Scientist: The target is a toprim domain-containing protein from Bacilli: MGKPKHLFFFESPIDLISYYTIYEKYFLENKDFWLISIDGVAIDKVIKIIAYGAKYLGLKDYLESLNVCFDNDKAGQETLKSLQELRVLGQEFQDKTPKQLKDWNKVLQMKGEIKIENHHSKRK

The starting minibinder is: GLSKEEEDYLDFLEVLFRRMINFAKRHPEKRRIVDRTQDELIEELSPEMAKKIRAFRKEGYEKIFGQ

Computed backbone of the complex, before any changes:
Amino acid sequence: MGKPKHLFFFESPIDLISYYTIYEKYFLENKDFWLISIDGVAIDKVIKIIAYGAKYLGLKDYLESLNVCFDNDKAGQETLKSLQELRVLGQEFQDKTPKQLKDWNKVLQMKGEIKIENHHSKRK
Amino acid sequence: GLSKEEEDYLDFLEVLFRRMINFAKRHPEKRRIVDRTQDELIEELSPEMAKKIRAFRKEGYEKIFGQ
């Protein structure tokens, strides 16, 4: 596996797995990612992960994107804004917050409910 | 002296710390978490690296905050 060009940060493992499941085809076709659960929203954990990547992996030489996939709530959005102002490694953090629902697990659940509904409609 | 890897990492930390200090000036209510994060990053360093980055941090706060 090569060095990751794209990092994705999540509040929980469930959100991480949900995001991967939703976009599974893309991630199976493109292997230059790390999906990282930090167990909550904490600017310090994101900074420390990136600092260790810089120290041990030369991350600054090949990194192409930093993606924040936190919850769509006040704490998650405040942390996203703080990271965007800080610009660790000089790169802008990309907003990958779920747009209409609280978290990526809710997005996956809604997609499952829509698929079940459409399946019943097609049978009739 | 420091190895090349240690010097490269120190260069990275100096850039990061300056950004963190500027961030703390714009957001005083976040100063405590900034200070704690810097402390934790310093704790992972050799004594020689820690001495250098602490001096850089002190000078950075004095320059940016005028202290």

Colleague: All structures and binding effects here come from computation, not measurement.

Scientist: What does the binder mutation L16W do?

Colleague: L16, in the first helix, rests against target I47 and V88. With tryptophan, predicted binding is weaker. The ring keeps both contacts and adds target I50 and A51, while binder M20 reaches target I47. Extra contacts don't explain a loss, though the bulk may strain the fit.

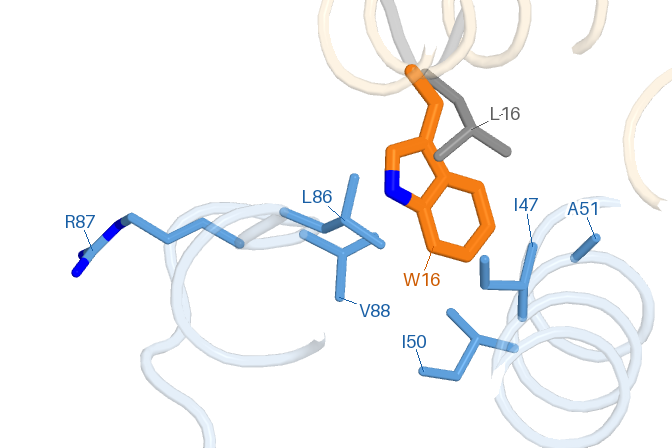
L16W beside target I47, I50, A51 and V88, with the old side chain gray, the new one orange and target residues blue. Each close-up shows one of several predicted models, with close polar atoms joined by dashes; some don't hold up in repeat predictions, and the text doesn't count them.

Scientist: And K30H, in the second helix?

Colleague: K30 only grazes target S82, yet the modelled interaction gets much weaker, with no reliable placement of the binder. So light a contact hardly accounts for that; lysine's reach or charge may matter.

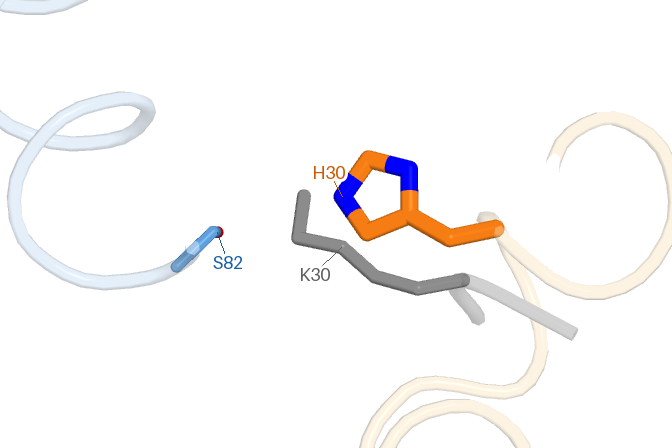
K30H with target S82.

Scientist: How about R26I+E44F?

Colleague: Binder R26 brushes target E85, and binder E44 brushes target K55. The pair underperforms in silico. The isoleucine finds no lasting partner, while the phenylalanine lies against target Y52. Binder E40 gains packing on target K48, but binder H27 loses its packing on target E85. Removing a positive charge near that glutamate may hurt, though neither mutation is isolated.

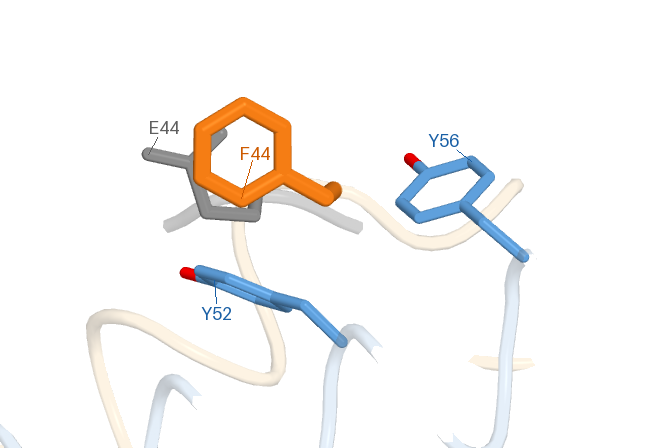
E44F with target Y52 and Y56.

Scientist: What happens with E40D+L41Y+E44F?

Colleague: All lie in the second helix. E40 forms a salt bridge with target K48 but sits near the like-charged target D44. L41 leans on target K48, and E44 skims target K55. The predicted effect is strongly negative, leaving the docking uncertain. Two new rings might crowd this face, but the blame can't be divided.

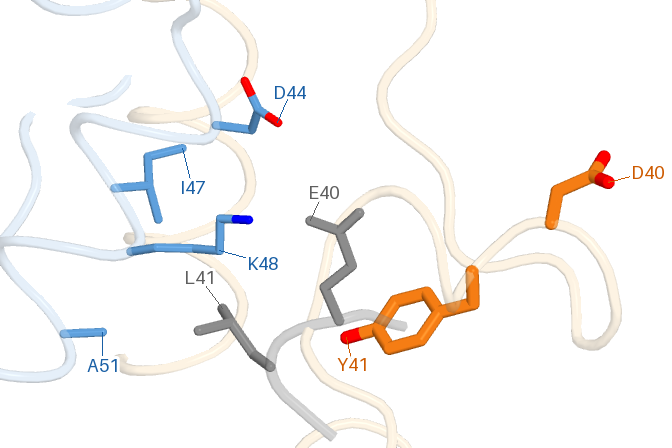
L41Y and E40D, overlaid on the reference pose, with target D44, I47, K48 and A51.

Scientist: And L41I alone?

Colleague: Replacing that leucine against target K48 gives a design predicted to bind worse. Isoleucine makes only glancing contact with target I47 and K48, although binder E40 gains packing on the lysine. Branching nearer the backbone probably spoils leucine's fit.

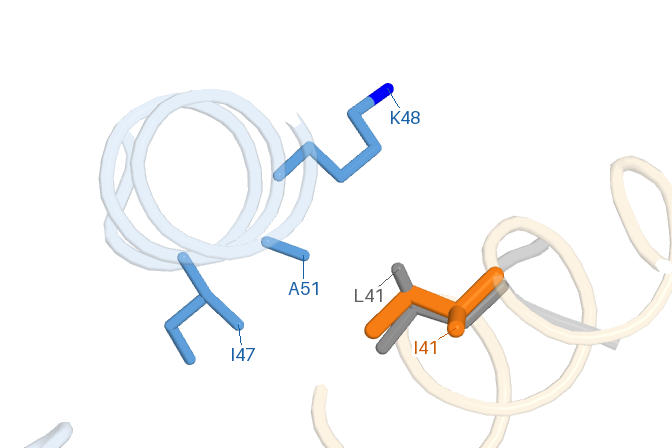
L41I with target I47, K48 and A51.

Scientist: What about H27Y+I33H?

Colleague: Binder H27, in a loop, hydrogen-bonds to target E85 and rests on it, while binder I33 lightly touches target I43 and D44. Predicted binding is weaker, and no dependable pose emerges. Disturbing the hydrogen bond or putting a polar ring beside target I43 could each contribute.

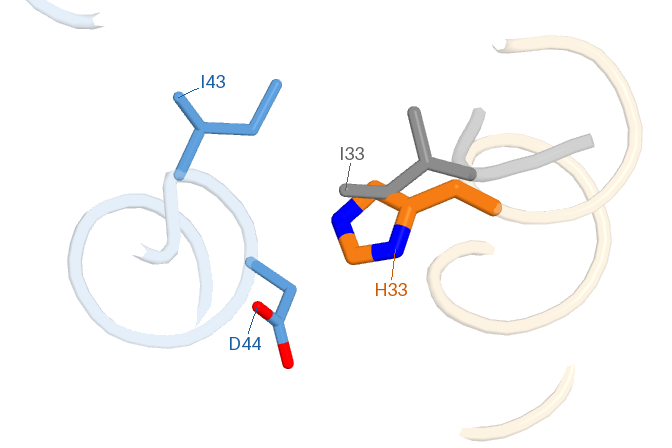
I33H with target I43 and D44.

Scientist: How does F12N fare?

Colleague: F12, in the first helix, covers target A51, A54 and L89. The modelled interaction gets far weaker, and the binder has no convincing position. A small, polar asparagine presumably can't cover that hydrophobic patch, so the starting design remains the reference.

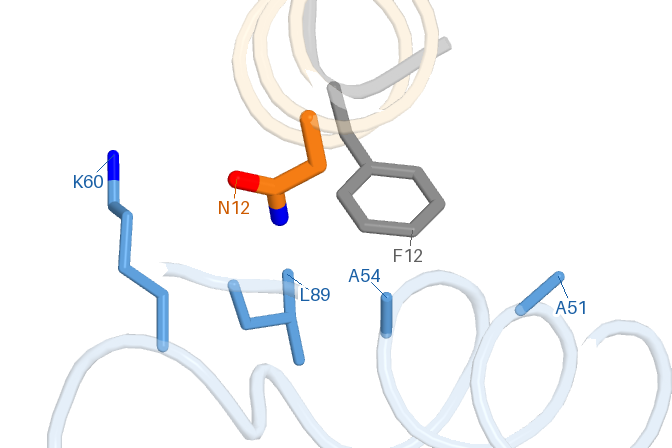
F12N with target A51, A54, K60 and L89.

Scientist: And Y61Q, in the third helix?

Colleague: Y61 has no persistent contact with the target. The variant outperforms in silico and becomes the reference. Glutamine has no such contact either, so the interface doesn't explain the gain; an effect on the binder's own fold is possible.

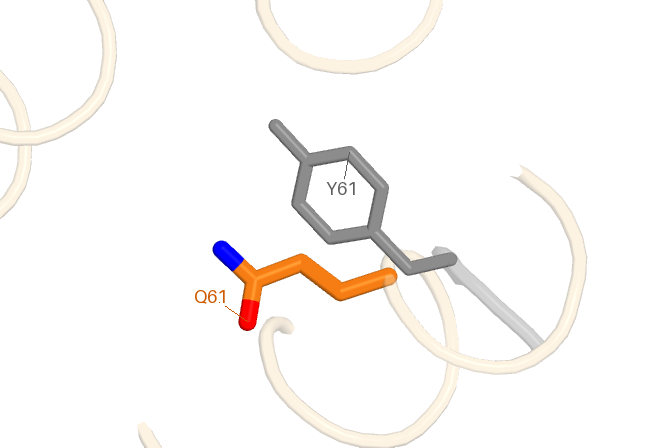
Y61Q, with no target residue near enough to draw.

Scientist: What does G66N do?

Colleague: G66 sits in the binder's tail, without a regular target partner. Predicted binding is essentially unchanged, so glycine stays. Asparagine also finds no partner, which probably explains the indifference.

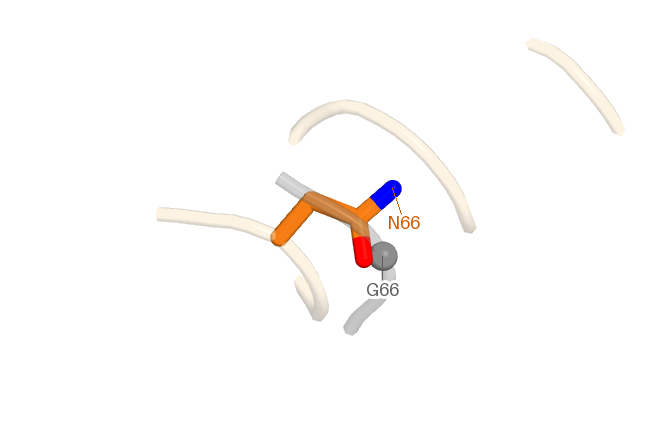
G66N, with the old binder overlaid on the new pose and no target residue close enough to show.

Scientist: How about F23L+E40D?

Colleague: In the reference, binder F23 lies against target I43, S82, E85 and L86, and binder E40 still pairs with target K48 near target D44. The predicted effect is positive, and both mutations carry forward. Leucine keeps those contacts except target I43. Aspartate keeps the salt bridge, packs against the lysine and loses the close approach to target D44.

Elsewhere, binder R19 gains a hydrogen bond to the target L86 backbone, and binder K30 and I33 settle against target S82 and I43, respectively. Binder L16 lets go of target V88, and binder R26 stops packing against target E85. Less repulsion and a closer fit may both help, but neither mutation earns separate credit.

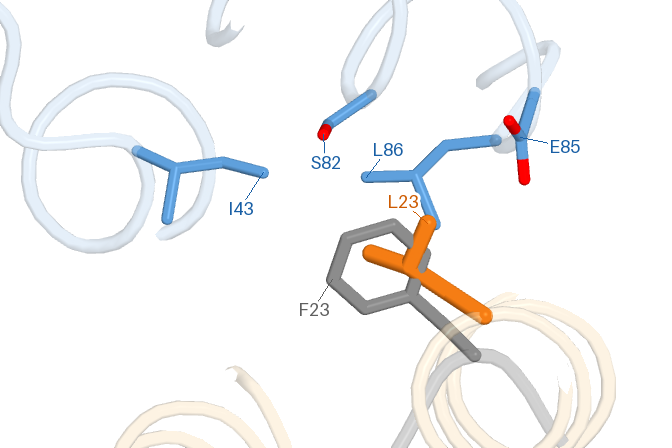
F23L with target I43, S82, E85 and L86.

Scientist: What comes of L16N+H27W+K30L?

Colleague: Binder L16 touches target I47, H27 hydrogen-bonds to target E85, and K30 rests on target S82. This design is predicted to bind much worse, with no trustworthy pose. Losing a hydrophobic contact, a hydrogen-bonding histidine and a charge together may be too much, though their shares are unknown.

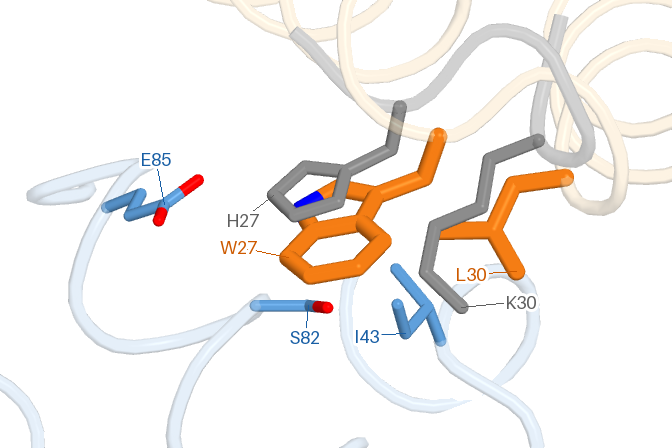
H27W and K30L with target I43, S82 and E85.

Scientist: And E44Y?

Colleague: Binder E44 now has a hydrogen bond with target K55 involving the backbone. The predicted effect is neutral, so the reference stands. The tyrosine and binder L41 both meet target Y52, and binder Y9 hydrogen-bonds to the target A51 backbone. These gains may simply offset the lost bond.

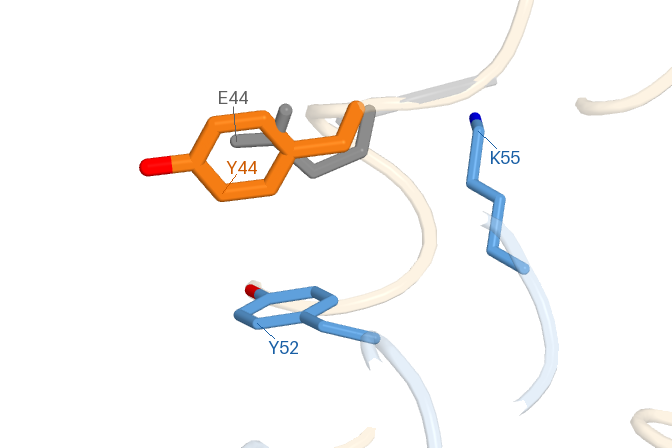
E44Y with target Y52 and K55.

Scientist: What does L23N do?

Colleague: L23 nestles against target S82, E85 and L86. With asparagine, predicted binding is far weaker. It hydrogen-bonds to target E85 and still touches L86, but loses S82. One polar bond apparently can't replace leucine's nonpolar packing.

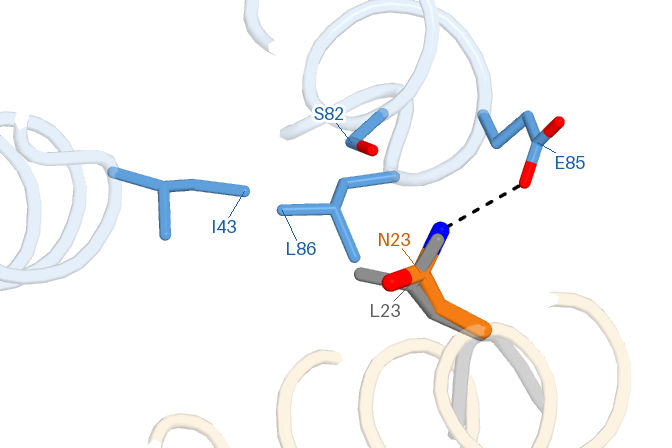
L23N with target I43, S82, E85 and L86.

Scientist: And L23I?

Colleague: Starting from the same leucine contacts, the modelled interaction gets weaker, though less drastically. Isoleucine holds only target L86, which binder L16 now also touches. Shape seems to matter alongside hydrophobicity, so leucine stays.

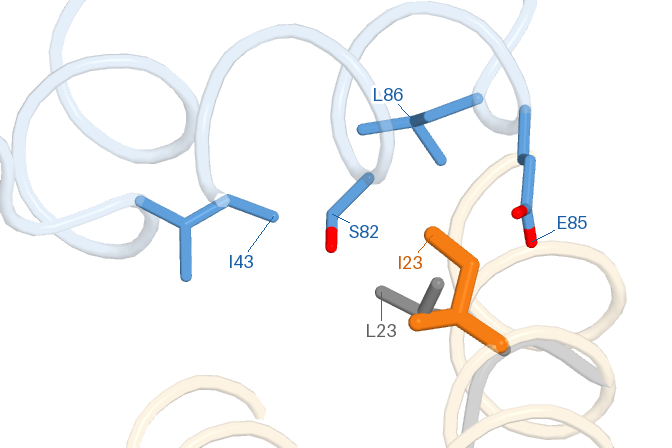
L23I with target I43, S82, E85 and L86.

Scientist: How does K4P+S46N+I53L fare?

Colleague: These sit in the first helix, a loop and the third helix, none steadily touching the target. The variant performs about the same in silico and isn't kept. The replacements don't engage the target either, which likely explains it.

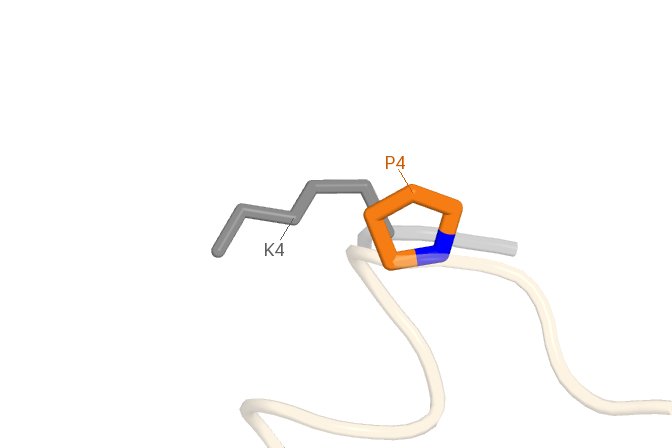
K4P, with no target residue within drawing range.

Scientist: What about E7Q+E29K+E59R?

Colleague: Binder E7 and E59 have no lasting target contacts, while binder E29 lies near the like-charged target E78. The design is predicted to bind better and becomes the reference. None of the new residues makes a steady contact. Relieving repulsion with target E78 is a plausible reason, but all three mutations make the binder less negative, and none is isolated.

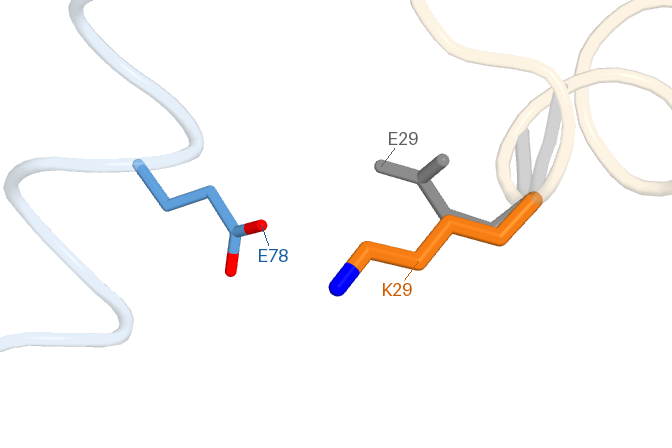
E29K with target E78.

Scientist: Which design is best overall?

Colleague: That one, carrying E7Q+F23L+E29K+E40D+E59R+Y61Q. Its modelled interface is confident, and its predicted binding is far stronger than the start's. Its sequence is: GLSKEEQDYLDFLEVLFRRMINLAKRHPKKRRIVDRTQDDLIEELSPEMAKKIRAFRKRGQEKIFGQ

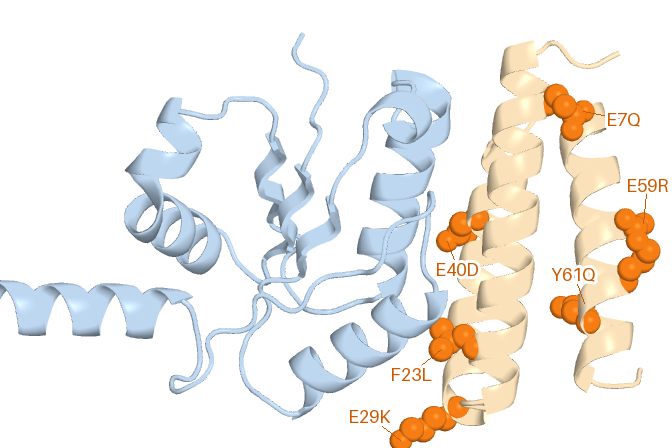
The whole final complex, with the target pale blue, the binder pale orange and side chains that differ from the start as orange spheres.

Scientist: So what does this target want from a binder?

Colleague: The predictions favor well-fitted hydrophobic side chains on the first two helices: F12 over target A51, A54 and L89, and leucine at 23 against target S82, E85 and L86. Binder Y9 adds packing on target A54 and K55, while binder M20, I33 and T37 cover the stretch around target I43, D44 and I47.

Polar partners complete the modelled interface. Binder R26 and H27 engage target E85, binder R19 bonds to the target backbone at L86 and R87, and binder K30 rests on target S82. Binder D40 pairs with target K48, and binder E44 bonds with target K55.

The predictions also favor keeping leucine at binder positions 16 and 41, and perhaps keeping acidic side chains clear of target D44 and E78. They disfavor asparagine at binder positions 12 and 23, isoleucine at 23 and 41, tryptophan at 16 and histidine at 30. Extra contacts alone don't ensure stronger predicted binding.